Interviewer: The target is a bacterial CopG family transcriptional regulator: MPEAEKITINMNVVDLGKVDLLVEEGFYSNRTDFIRTAIRNQLNRHDDEVRTSMSRRELAIGVISYDRAELEWHAEAGERLNIALTGLLSIASDVSPELARQTIQSIKIVGVFRASKAVKDALADRTH

The starting minibinder is: SLNFSLERMAAALAYIVENGRPSERQLRTAERIFIEMFRKDGGDEEEIEQSRNLFRYLRKELQ

Designer: All structures and effects discussed here are a model's predictions, plausible but never checked by experiment.

Interviewer: What does Ser1Asn/Glu18Asp/Phe38Asp do to the binder?

Designer: It is predicted to bind worse. Position 38, in the second helix, trades packing against target Val112 and Arg114 for a salt bridge to Arg114, and the binder shifts. Losing nonpolar cover may outweigh the charge pair, though three swaps share the result.

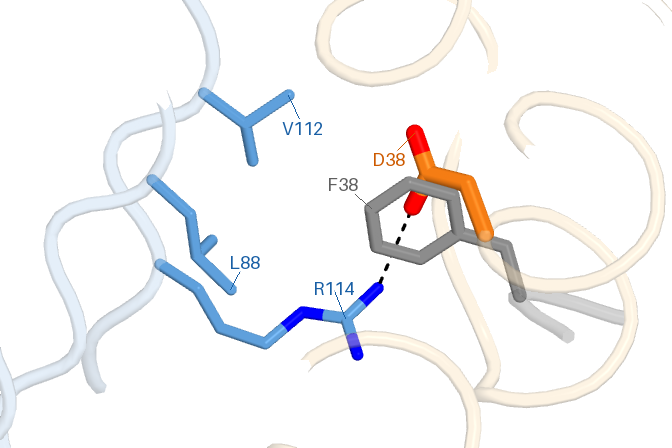
Phe38Asp near target Leu88, Val112 and Arg114, with the old side chain gray, the new one orange and target residues blue. These views use one predicted model apiece and draw its polar contacts as dashes; the text follows the consensus of the predictions, so the two can differ.

Interviewer: And Leu62Glu, at the end of the third helix?

Designer: That is expected to be a weaker binder. Leucine rests against target Ile61, whereas glutamate finds no lasting partner and the pose moves. A charge probably suits this greasy spot poorly.

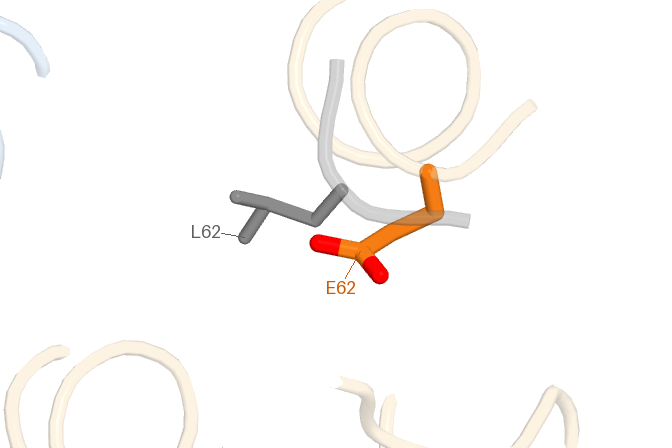
Leu62Glu, with the old binder overlaid on the new pose and no target residue close enough to draw.

Interviewer: What about Thr29His, in the second helix?

Designer: Predicted binding hardly changes. Threonine has no stable contact, while histidine hydrogen-bonds to the backbone of target Glu25 and lies against Gly26 and Phe27. Binder Leu6 loses target Ser90, perhaps offsetting that. The starting design remains the parent, the one each round builds on.

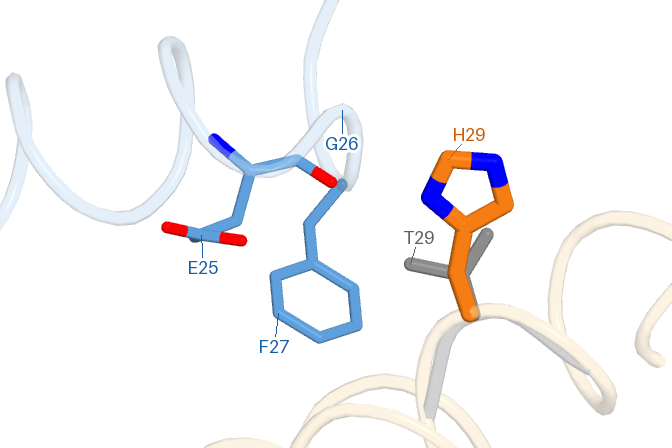
Thr29His beside target Glu25, Gly26 and Phe27, with the old binder overlaid on the new pose.

Interviewer: How does Leu6Met fare, in the first helix?

Designer: It is predicted to bind better and becomes the parent. Leucine packs against target Val63, Leu88 and Ser90, yet methionine only grazes Val63, Ser65 and Ser90. Elsewhere, binder Leu2 reaches target Ser65, and binder Asp41 gains a backbone hydrogen bond to target Arg114. The flexible side chain may let its surroundings settle.

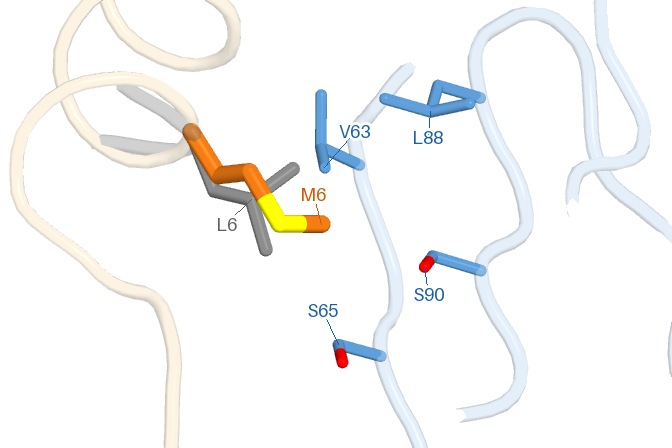
Leu6Met among target Val63, Ser65, Leu88 and Ser90, with the old binder overlaid on the new pose.

Interviewer: What happens with Ala10Gln, one turn along?

Designer: It should bind about as well as the parent, so alanine stays. Both residues pack against target Val63, and glutamine adds a hydrogen bond to its backbone. That bond may merely replace one with water.

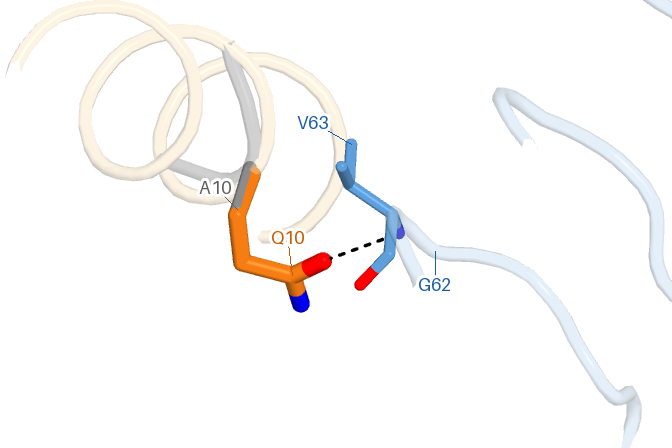
Ala10Gln next to target Gly62 and Val63.

Interviewer: And Asn19Leu/Glu47Asp/Leu62Met?

Designer: The expectation is a weaker binder. Leucine cannot make the hydrogen bond from binder Asn19 to target Asn41. Asp47 keeps the salt bridge to target Arg114 but loses the packing on Val112, and Met62 gives up a light touch on target Leu59 and Ile61. Any of these could contribute.

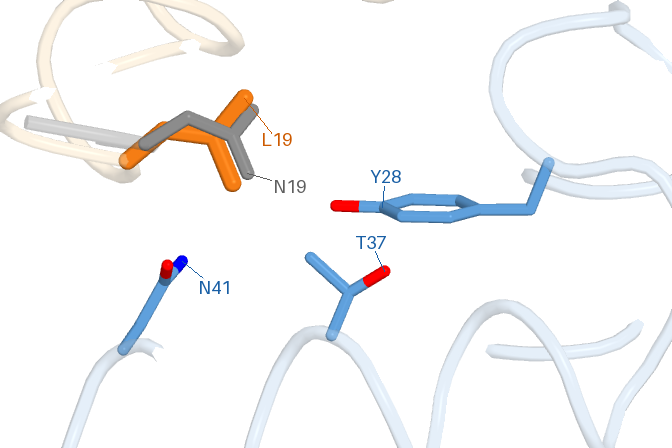
Asn19Leu near target Tyr28, Thr37 and Asn41.

Interviewer: What comes of Gly20Gln/Phe38Met/Tyr57Thr?

Designer: This combination is predicted to bind worse. Met38 keeps phenylalanine's partners and adds target Leu88, while Gln20, in a loop, only brushes the target. In the third helix, Tyr57 covers target Thr86 and Val110, but threonine reaches just Val110. The missing ring is a plausible, unisolated cause.

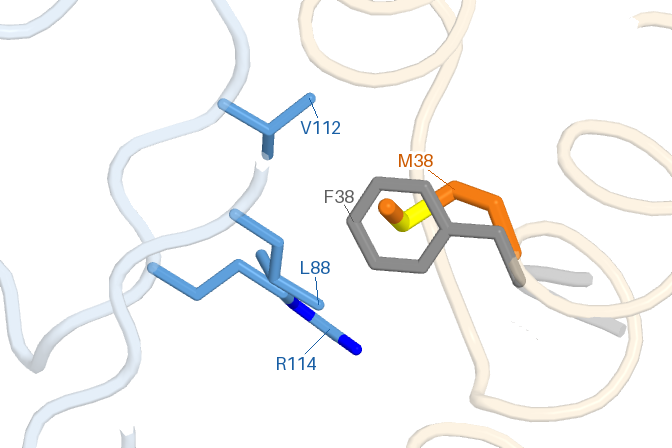
Phe38Met beside target Leu88, Val112 and Arg114.

Interviewer: How about Leu58Asn, in the third helix?

Designer: It is expected to be a much weaker binder, with no reliable pose. Leucine only lightly touches target Ile61 and Thr86, so I suspect that a polar amide also disturbs the binder's own packing.

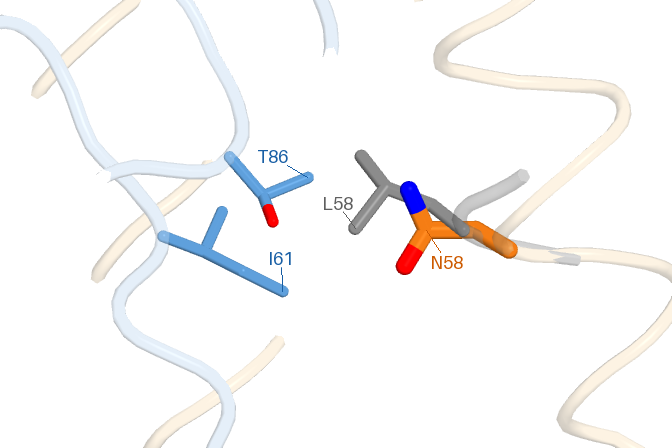
Leu58Asn near target Ile61 and Thr86.

Interviewer: And Glu18Ser/Leu54Trp/Tyr57Phe?

Designer: Far worse binding is predicted, and again the placement is uncertain. In the parent, Leu54 lies against target Thr86, Gly87 and Gly111. Glycines let a side chain approach the backbone closely, and tryptophan may be too bulky there, but the other swaps cannot be excluded.

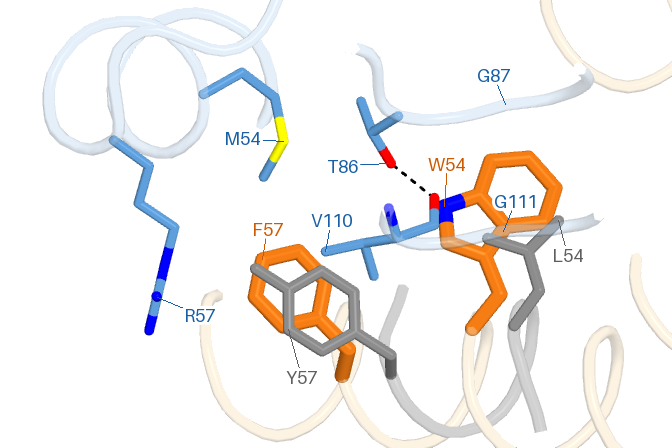
Leu54Trp and Tyr57Phe near target Thr86, Gly87, Val110 and Gly111.

Interviewer: What does Glu18Pro do, late in the first helix?

Designer: It is predicted to bind worse. The backbone hydrogen bond from position 18 to target Asn41 disappears, as do the bonds from binder Asn19 to Asn41 and binder Tyr15 to target Phe27. Proline lacks an amide hydrogen and likely distorts the helix, displacing its neighbors.

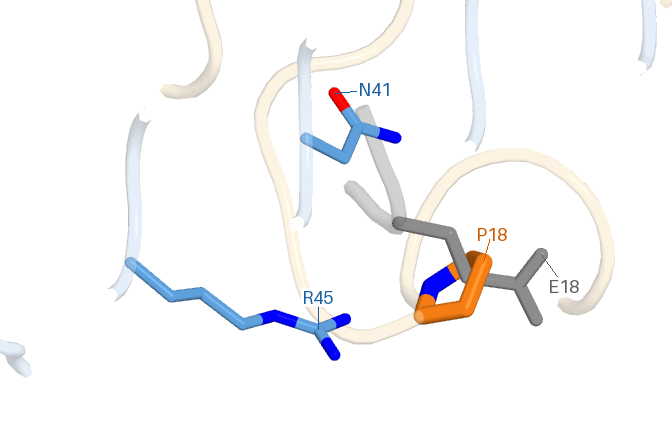
Glu18Pro near target Asn41 and Arg45.

Interviewer: And Tyr15His, in the same helix?

Designer: A weaker binder is expected. Tyrosine packs against target Phe27 and Tyr28 and hydrogen-bonds to the Phe27 backbone. Histidine touches Leu22 and Phe27 but lacks that bond, probably because it is shorter. Binder Asp41 also loses its salt bridge to target Arg114.

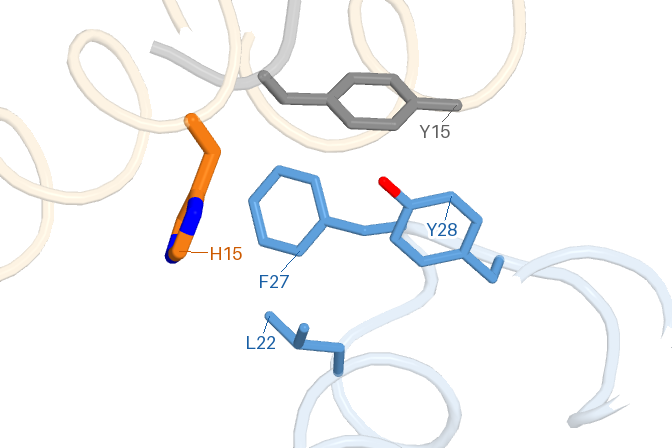
Tyr15His among target Leu22, Phe27 and Tyr28.

Interviewer: What about Leu2Ile/Phe38Tyr/Gly43Val?

Designer: That is predicted to bind much worse, without a trustworthy pose. In the parent, Leu2 meets target Ser65, while Phe38 and the loop residue Gly43 sit by target Arg114. Valine could strain the loop, or the added hydroxyl could fit badly; this round cannot separate the causes.

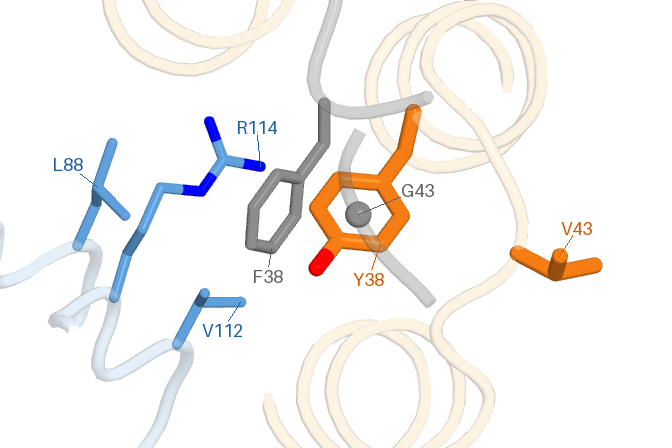
Phe38Tyr and Gly43Val near target Leu88, Val112 and Arg114.

Interviewer: How does Phe34Met turn out, in the second helix?

Designer: It is expected to be a far weaker binder. Phenylalanine just skims target Val63 and Leu88, and methionine skims Val112 instead. The pose shifts, with binder Met9 leaving target Leu88 and Tyr15 losing its hydrogen bond. The ring may brace the helices in their binding arrangement.

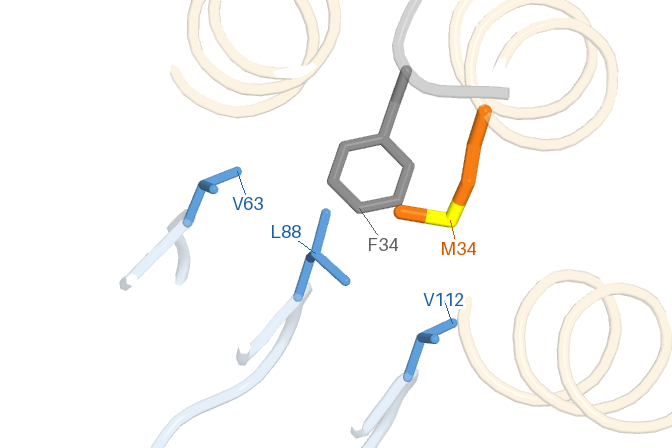
Phe34Met near target Val63, Leu88 and Val112.

Interviewer: And Ala12Phe/Gly20Gln/Phe38Leu?

Designer: Predicted binding is much worse. Where alanine grazes target Phe27, Phe12 packs against both it and Leu22, but Leu38 hardly reaches target Val112 and Arg114. The binder moves, pulling its Met9 and Leu13 off target Leu88 and Ile61. The new ring might act as a wedge, though it is not tested alone.

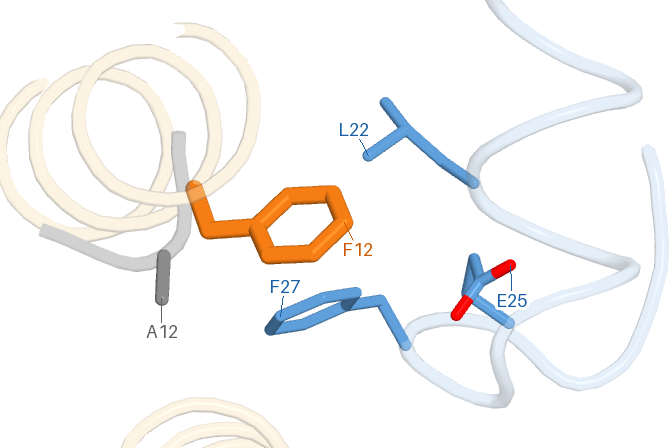
Ala12Phe beside target Leu22, Glu25 and Phe27.

Interviewer: What about Glu18Ala?

Designer: It is predicted to bind about the same, and is not kept. The backbone hydrogen bond switches from target Asn41 to Arg45. Glutamate's side chain seems dispensable when its replacement also favors a helix.

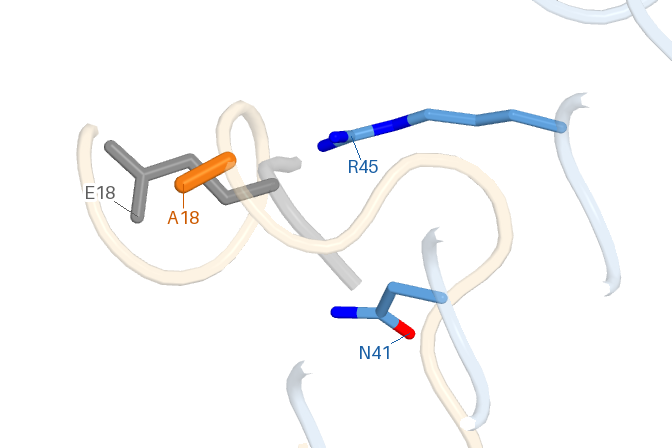
Glu18Ala near target Asn41 and Arg45.

Interviewer: And Met6Gly/Tyr57Phe/Leu62Ser?

Designer: This is expected to be a much weaker binder. Phe57 preserves the packing on target Thr86 and Val110, but Gly6 retains only a faint touch on Val63, and Ser62 leaves Leu59 and Ile61. Removing two nonpolar side chains, with glycine also loosening a helix, could explain it.

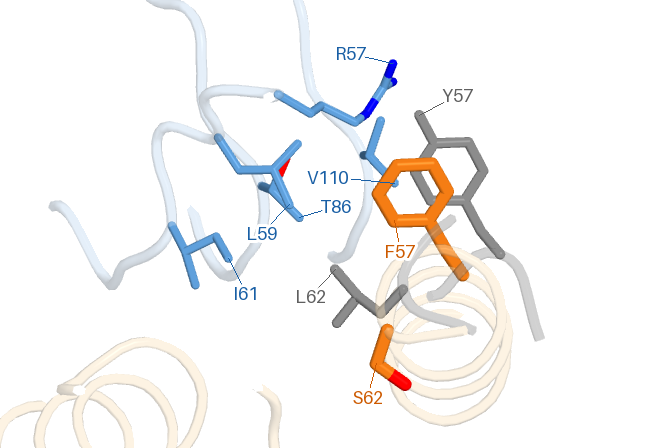
Tyr57Phe and Leu62Ser near target Leu59, Ile61, Thr86 and Val110.

Interviewer: What does Phe38Tyr do alone?

Designer: On its own it is predicted to bind far worse. Both rings pack against target Val112 and Arg114, so the local contacts don't explain the drop, although binder Asn19 loses its bond to target Asn41. Perhaps the hydroxyl has no room.

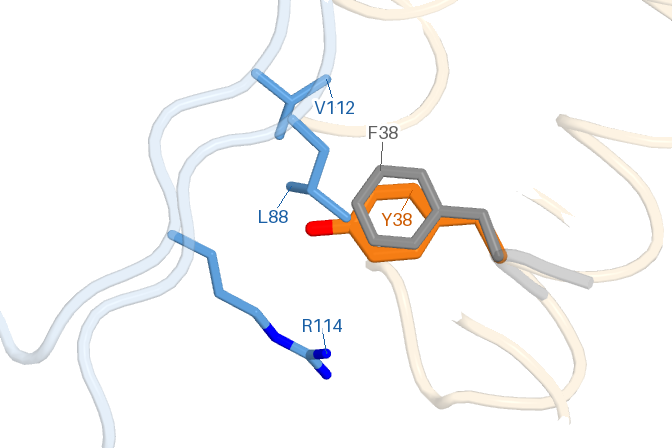
Phe38Tyr beside target Leu88, Val112 and Arg114.

Interviewer: And Phe38Leu/Glu47Asp/Gln50Ala?

Designer: That is expected to be a stronger binder, and all three swaps are kept. Leu38 holds target Val112 but releases Arg114. Asp47 packs against both and keeps the salt bridge, Ala50 sits on Val112 where glutamine only grazed it, and binder Phe34 settles onto target Leu88. Smaller side chains may allow a closer fit together. Phe38Leu and Glu47Asp each appear in earlier losing combinations, so context seems to matter, and no single swap earns the credit.

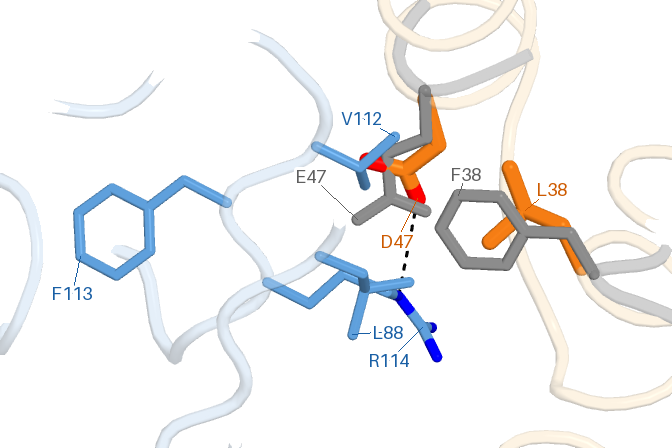
Glu47Asp and Phe38Leu near target Leu88, Val112, Phe113 and Arg114.

Interviewer: Which design is best overall?

Designer: The one carrying Leu6Met/Phe38Leu/Glu47Asp/Gln50Ala. It has a confidently modelled interface and is predicted to bind far better than the start.

Its sequence is: SLNFSMERMAAALAYIVENGRPSERQLRTAERIFIEMLRKDGGDEEDIEASRNLFRYLRKELQ

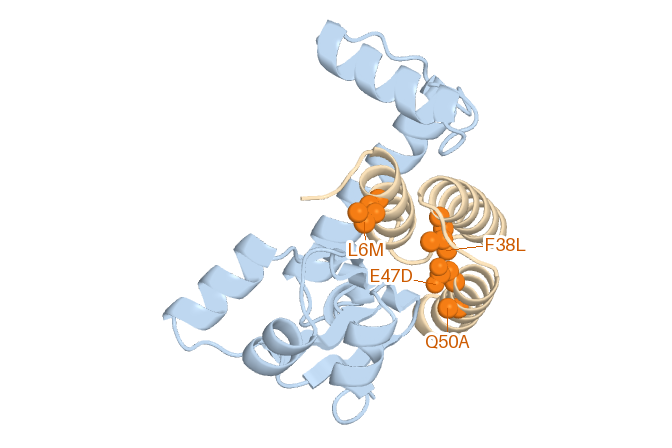
The final complex, with the target pale blue, the binder pale orange and side chains that differ from the start as orange spheres.

Interviewer: What does this target want from a binder?

Designer: The predictions favor nonpolar cover over its strands. Binder Ala10, Leu13, Val17 and Leu58 cover target Ile61 to Val63, Met9 and Phe34 meet Leu88, and Leu54 and the ring of Tyr57 lie over Thr86 and Val110. Methionine is preferred to leucine at binder position 6. Around target Val112 and Arg114, the compact set of Leu38, Asp47 and Ala50 does best, with binder Asp41 and Asp47 pairing with the arginine. Toward the target's helices, binder Tyr15 supplies a ring for Phe27 and Tyr28, and Asn19 a hydrogen bond to Asn41.

They disfavor the polar replacements tried at binder positions 58 and 62, proline at 18, histidine at 15, methionine at 34 and tyrosine at 38. Bulky rings at 12 and 54 are suspect, though seen only in combinations. Extra hydrogen bonds from positions 10 and 29 bring no predicted gain, so preserving the overall fit appears to matter more than adding a contact.